Biochemist: The target is an Mce-associated membrane protein from Actinomycetes: MRTWTSTSLVAALAALLCAGCSSPTPQATVPPPSGSTPATSPSPPPGSGLRLPSASPITPTAPAGTPSTVPPPPTAPTAATTDFRDPVAVTRAWMTQWCASDYRQPRNNNVERATVFATTAGKTADLQAGDSEASHRAVVEQKLSTRCDRITAEIIPEAPRGEGQVYVRATATRTLLAADVAFQTEPVLTTRAVLRQPDGRWLVDVHVEAG

The starting minibinder is: MSYKKDVRLVIGGTKFILKEYEDEDGDTLSFLKRINSTKKIYRVLKVKGDDITIFTVEEKDKFQ

Predicted complex (target, then binder):
């Protein structure tokens, strides 16, 4: 691959001051040395919902971006393990699916995985806000994924509604990955209407602007 | 480096914009920014083939 240093070629100044344009550093864009060292068995504290996504890789014999040893994901809630009589439990289960994504899976797979916890209207709205085919190709090309942990859900007390409708704030800590290498951790927050169905099950409905 | 395109992405329910550029060797450089964030710009730099170099870019390094 040819190095791009042609800016220094401004012949008038090449001899004295290649500073601004002469290739600041043909290879200055190395991965930052994270200084991270993968522990032989990294142990994020598992017992409190504390997933520490900021753990750094310890020793990359692979590319420097070898992710910190991400703990095995917790057992995700399933329809069989979720108490559908509890809107908080349903929202937490929904968030576990909706918040995470993996470039190896089909477009909008997170919304599809969350289907069992959502109303039809809620799912439809999420698909409409979801990724297009063209943008999913970019997700695949850049190998972009997310993982979420420390998932919480709580009813918003200042917005009570009728007996069959509550508003739930879901939060998580989200780790962004490229080619399975963690590069950013950030909080995620979404507020959802949660509706009791005729059969008594609570399901996550549409997004609500939380500001 | 020359601009190629912007791609809007939704990853895990969050909206991003991926700005793609082409360097003079024909390799794609990509910058990832979260829409509606507090101005932190994330950067994913695709170097060649399956090699990806990742950097965090300060906002003042905008590539517009």

Structural biologist: All structures and binding effects discussed here are computed predictions, not measurements.

Biochemist: Binder Ile54 rests against target Ala178, Val181 and Phe183. How does Ile54Val affect recognition?

Structural biologist: Predicted recognition is essentially the same, so Ile54 stays. In a shifted pose, valine keeps target Phe183 and forms a backbone hydrogen bond with target Ile58, perhaps offsetting the lost packing.

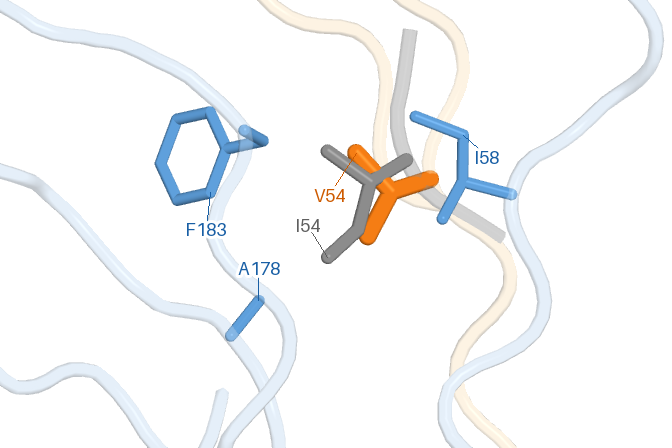
Ile54Val overlaid near target Ile58, Ala178 and Phe183, with the old side chain gray, the new orange and the target blue. In every panel, a dashed line is a polar contact in that particular model; some don't hold up in repeat predictions, and the text doesn't count them.

Biochemist: Binder strand residue Phe16 contacts target Leu176, while loop residue Asp25 has no steady partner. Does Phe16Tyr/Asp25Glu bind better?

Structural biologist: Yes, predicted binding goes up, making this the best design so far. Tyrosine keeps target Leu176 and hydrogen-bonds to target Arg174 and Glu186. Its hydroxyl probably suits that charged pair, though neither substitution is tested alone.

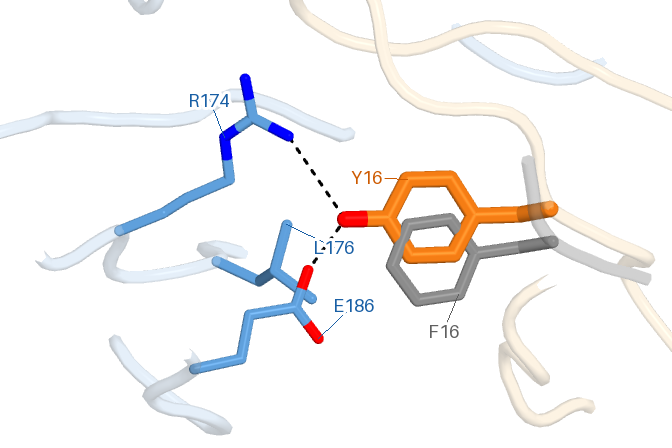
Phe16Tyr overlaid near target Arg174, Leu176 and Glu186.

Biochemist: Binder Met1 contacts target Pro45, Ser48 and Leu50, and Asp6 has no lasting contact. Binder Gly13 grazes target Trp98, Asn110 and Arg174, and binder Thr56 brushes target Ser54 and Ile58. What follows from Met1Glu/Asp6Lys/Gly13Asn/Thr56Glu?

Structural biologist: Modelled binding becomes weaker, so the set is dropped. The new asparagine engages target Trp98 and Asn110, and binder Glu56 meets target Ile58. Losing the methionine's packing and binder Asp50's salt bridge to target Lys143 may outweigh that.

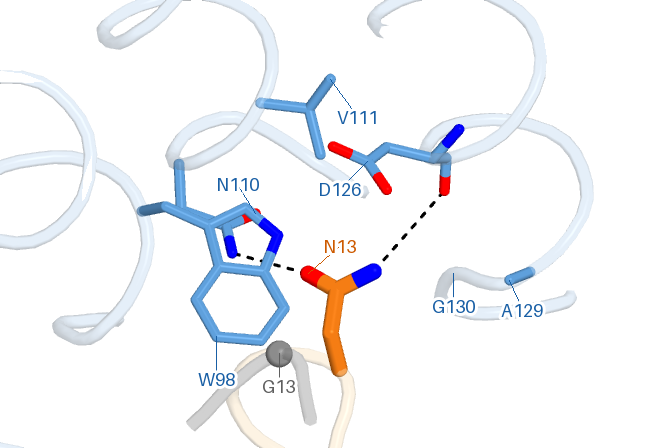
Gly13Asn near target Trp98 and Asn110.

Biochemist: Binder Tyr16 engages target Arg174, Leu176 and Glu186, and binder Ile54 now meets target Ile58 and Phe183. Binder Tyr3 and Glu25 lack steady partners. Tyr3His/Tyr16Glu/Glu25Tyr/Ile54Met: gain, loss or wash?

Structural biologist: A large predicted loss, and nothing is kept. No reliable pose emerges. Replacing an aromatic ring with a negative charge beside target Glu186 is one plausible cause.

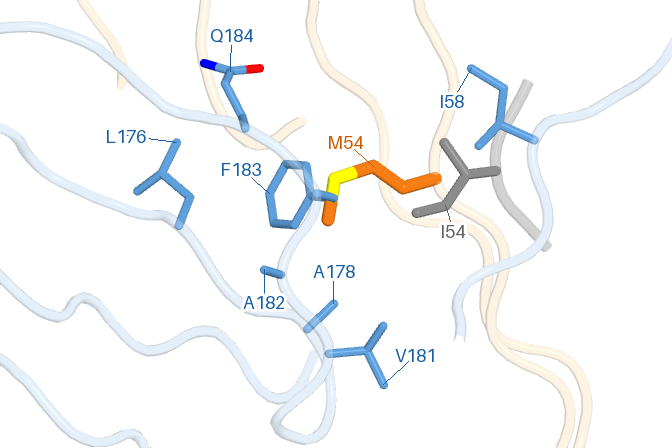
Ile54Met laid onto the earlier pose, near target Ile58, Ala178, Val181 and Phe183.

Biochemist: Binder Leu18 contacts target Gln142, and binder Ile52 target Ala178 and Ala179. Binder Thr56 skims target Ser54 and Ile58, while binder Glu59 meets target Leu50. Does Leu18Phe/Ile52Arg/Thr56Ser/Glu59Gly strengthen, weaken or preserve binding?

Structural biologist: It weakens it, by this prediction, and is set aside. Phenylalanine retains target Gln142, but arginine and serine make only glancing contacts and glycine none that last. Binder Ser30 also loses its hydrogen bond to target Gln142, so a looser interface may be responsible.

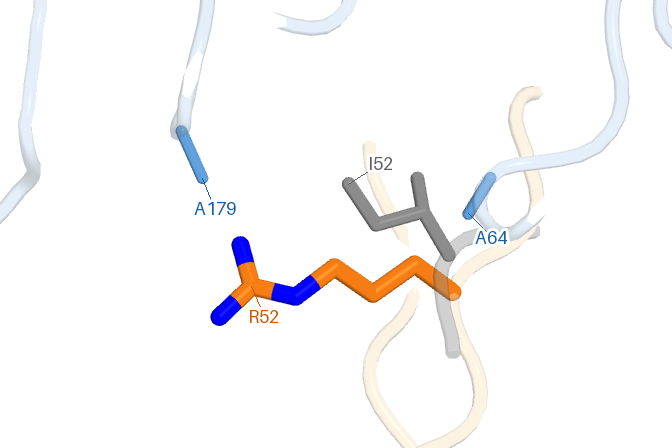
Ile52Arg overlaid near target Ala64 and Ala179.

Biochemist: On the binder's strands, Phe31 contacts target Leu50, Arg43 contacts target Phe183, and Thr56 still skims target Ser54 and Ile58. Binder loop residue Lys62 has no regular partner. What's the effect of Phe31Leu/Arg43Ile/Thr56Ala/Lys62Leu?

Structural biologist: Positive, as modelled, and all four join the best design so far. Both leucines lie against target Leu50, isoleucine against target Phe183, and alanine against target Ile58. Nonpolar side chains plausibly suit these greasy partners, though the credit belongs to the set.

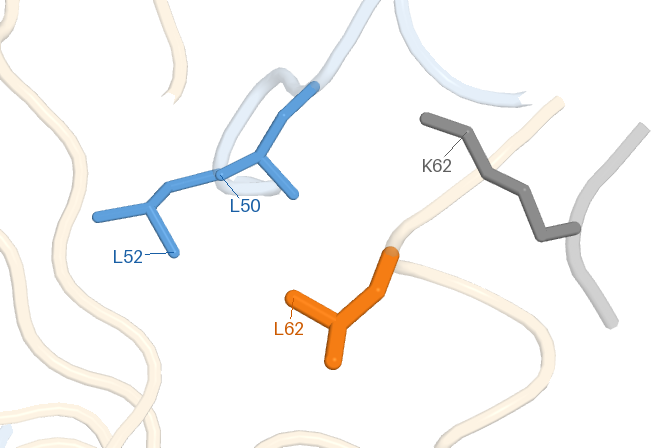
Lys62Leu overlaid near target Leu50 and Leu52.

Biochemist: Binder loop residue Lys39 just reaches target Thr185. What does Lys39Tyr do to recognition?

Structural biologist: Predicted recognition suffers, so lysine stays. The pose shifts and tyrosine merely brushes target Ala15. Such faint contacts don't explain the decline.

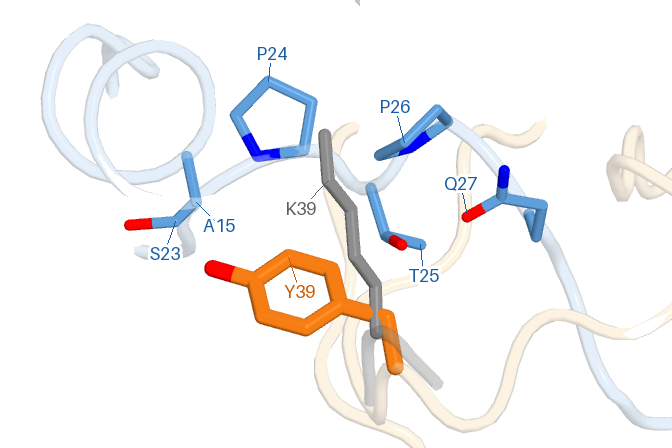
Lys39Tyr overlaid near target Ala15 and Ser23 through Gln27.

Biochemist: Binder Gly13 lightly touches target Trp98. Does Gly13Asn alone improve binding?

Structural biologist: No, it is predicted to bind worse, and glycine remains. Asparagine settles against target Trp98, but binder Gly12 loses its backbone hydrogen bond to target Arg174, and binder Arg34 its bond to target Pro187. A side chain here may disturb how the loop sits.

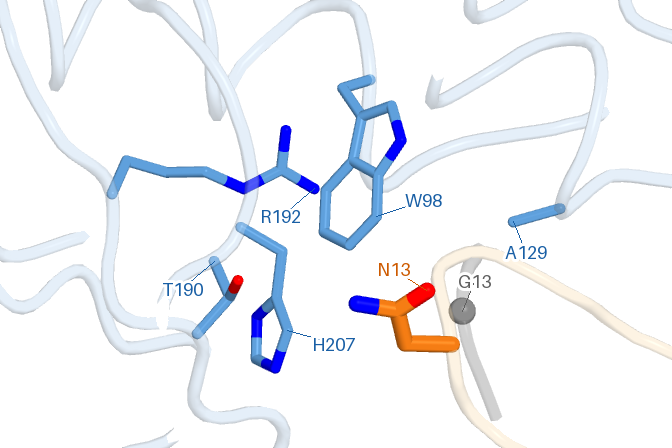
Gly13Asn overlaid near target Trp98, Ala129 and His207.

Biochemist: Tyr3, on the binder's first strand, has no persistent target contact. What consequence does Tyr3Ile have?

Structural biologist: Computed binding becomes far weaker, so tyrosine stays. Isoleucine finds no partner either, but binder Met1 and Tyr21 leave target Leu50, and binder Asp50 loses its backbone bond to target Lys143. The effect may be indirect, through the binder's fold.

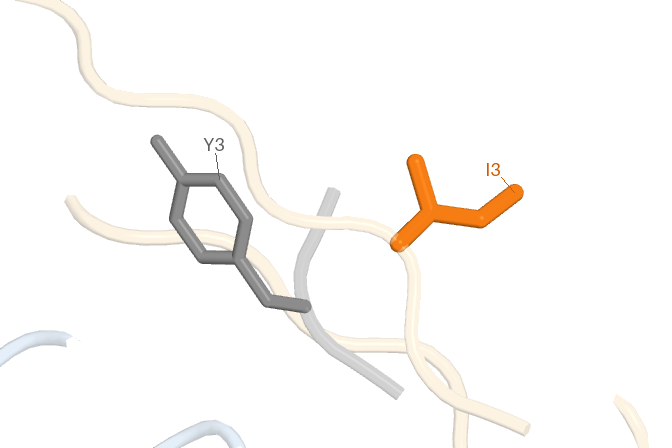
Tyr3Ile overlaid, with no target residue close enough to draw.

Biochemist: Binder Leu9 rests on target helix residue Ser135. Binder Arg34 forms a salt bridge with target Glu186 and hydrogen-bonds to target Pro187's backbone. Is Leu9Phe/Arg34Lys a gain, loss or wash?

Structural biologist: A large computed loss, so neither carries forward. Phenylalanine moves to target Val139 and Leu144, while lysine scarcely reaches target Glu186. Lysine keeps the charge but may miss arginine's reach and hydrogen-bonding geometry. The bulkier ring could also contribute.

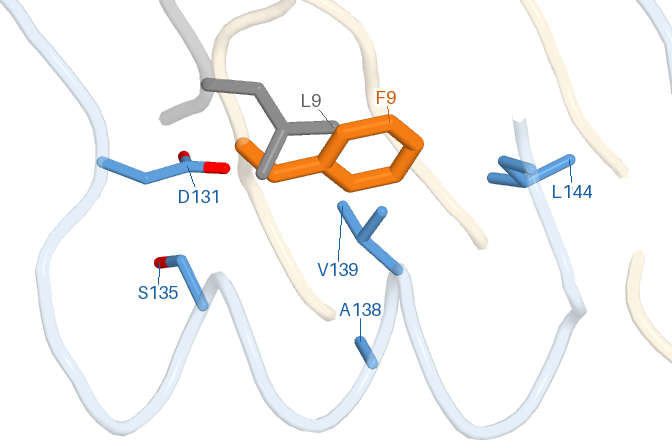
Leu9Phe near target Ser135, Val139 and Leu144.

Biochemist: Binder Gly13 grazes target Trp98, and binder loop residue Asp50 has a backbone hydrogen bond with target Lys143. What's your estimate for Gly13Leu/Asp50Gln?

Structural biologist: It greatly weakens predicted binding and is dropped. Leucine contacts target Trp98 and His207, and glutamine adds a hydrogen bond to target Lys143. Yet binder Gly12 again loses its bond to target Arg174. Loop crowding is plausible, though this step also removes a negative charge beside that lysine.

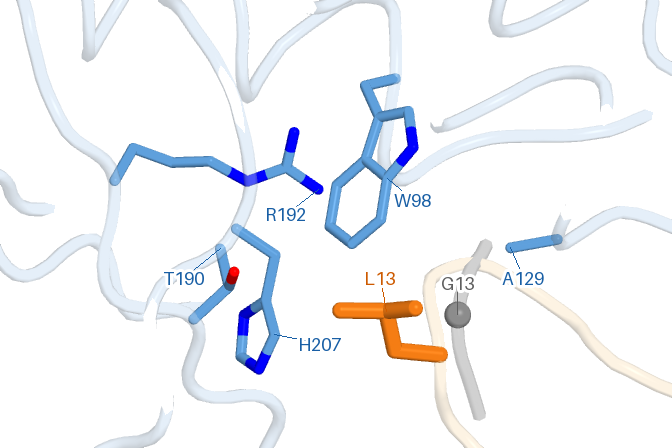
Gly13Leu near target Trp98, Arg192 and His207.

Biochemist: Binder Gly12 and Asp50 make backbone bonds with target Arg174 and Lys143, respectively, while binder Tyr21 and Val44 contact target Leu50 and Leu52. Briefly, what's the effect of Gly12Ile/Tyr21Val/Val44Trp/Asp50Trp?

Structural biologist: Strongly negative in the prediction, so none is retained. There is no dependable pose to read contacts from. Added bulk might obstruct the interface or strain the fold.

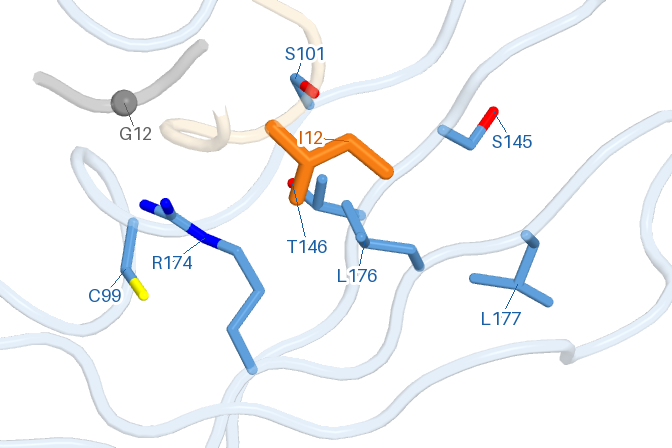
Gly12Ile laid onto the earlier pose, near target Thr146, Arg174 and Leu176.

Biochemist: In the binder's tail, Asp61 brushes target Arg51 and Pro53, and Leu62 contacts target Leu50. How does Asp61Asn/Leu62Met affect recognition?

Structural biologist: Modelled recognition suffers, and the pair is left out. Asparagine meets target Pro53, while methionine keeps target Leu50 and adds a backbone bond with target Arg51. Contacts lost elsewhere, at target Gln142 and Lys143, may cost more.

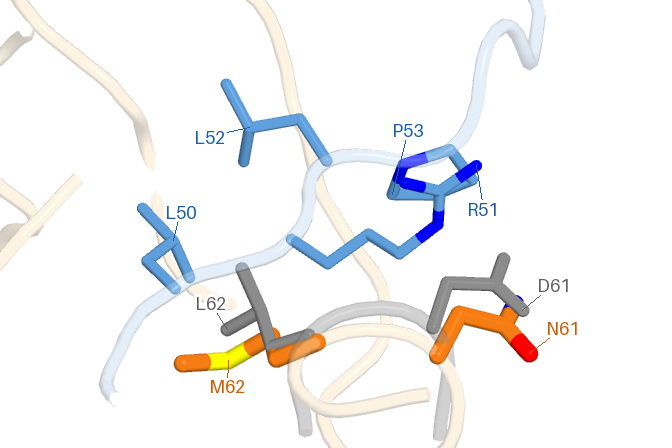
Asp61Asn/Leu62Met beside target Leu50, Arg51, Leu52 and Pro53.

Biochemist: Binder strand residue Leu45 lies against target Gln142. Does Leu45Arg bind better?

Structural biologist: No, predicted binding falls, so leucine stays. Arginine only skims target Glu141 and Gln142, forming no salt bridge, and binder Ile52 also leaves target Gln142. Compact nonpolar packing probably suits this helix better.

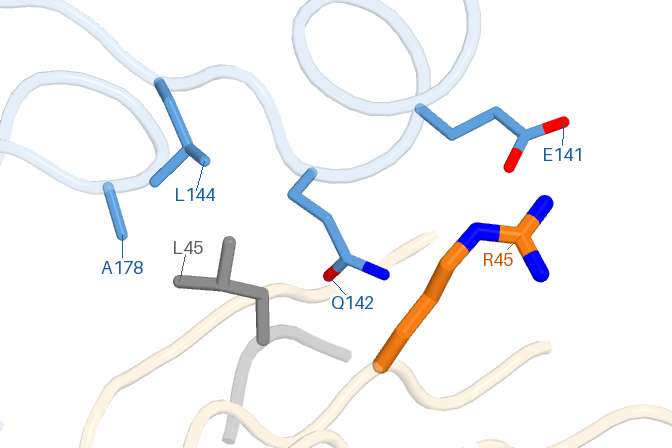
Leu45Arg near target Glu141, Gln142, Leu144 and Ala178.

Biochemist: Arg8, on the binder's first strand, makes only slight contact with target Ser135. What consequence does Arg8Ile have?

Structural biologist: Predicted binding becomes stronger, and the substitution is kept. Isoleucine touches target Ser135 just as lightly, and binder Phe63 loses target Leu50, so the contacts don't explain the gain. Isoleucine's preference for strands might steady the binder.

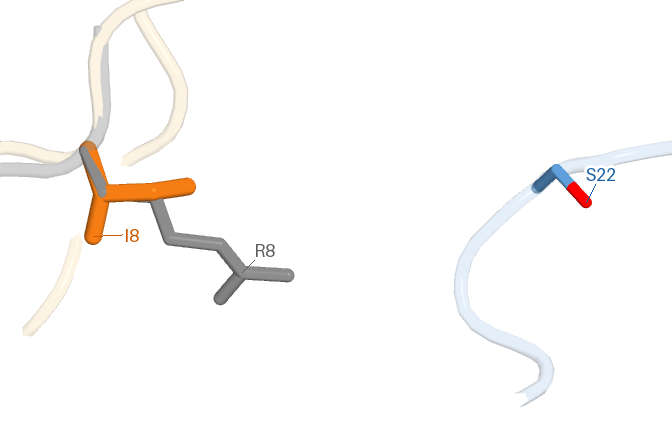
Arg8Ile with target Ser22.

Biochemist: Which design is best overall?

Structural biologist: The one carrying Arg8Ile/Phe16Tyr/Asp25Glu/Phe31Leu/Arg43Ile/Thr56Ala/Lys62Leu, predicted to bind far better than the start: MSYKKDVILVIGGTKYILKEYEDEEGDTLSLLKRINSTKKIYIVLKVKGDDITIFAVEEKDLFQ

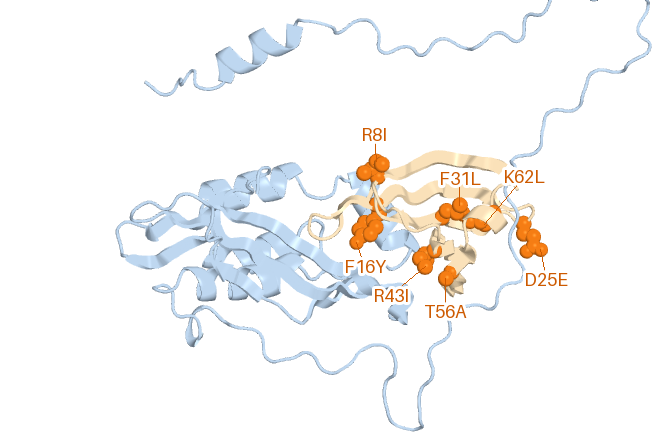
The final complex, with the target pale blue, the binder pale orange and side chains differing from the start as orange spheres.

Biochemist: So what does this target want from a binder?

Structural biologist: The predictions favor a polar anchor alongside nonpolar packing. Binder Thr14 and backbone hydrogen bonds at Ile11 and Gly12 hold target Arg174, while binder Tyr16's hydroxyl and Arg34's charged tip engage target Glu186. Elsewhere, binder Ser30 bonds to target Gln142, and acidic binder Asp50 pairs with target Lys143.

They also favor aliphatic side chains at binder positions 32, 43 and 54 around target Phe183, at 18, 45 and 52 against target Gln142, and at 29, 44 and 62 along the target's Leu50 to Leu52 loop. Binder Tyr3, Ile8 and Lys39 are preferred over the alternatives tried, despite little direct contact.

They argue against enlarging binder Gly13 or putting arginine at 45. Less certainly, because these come with other substitutions, they disfavor bulk at binder position 12, glutamate at 16, lysine at 34 and arginine at 52.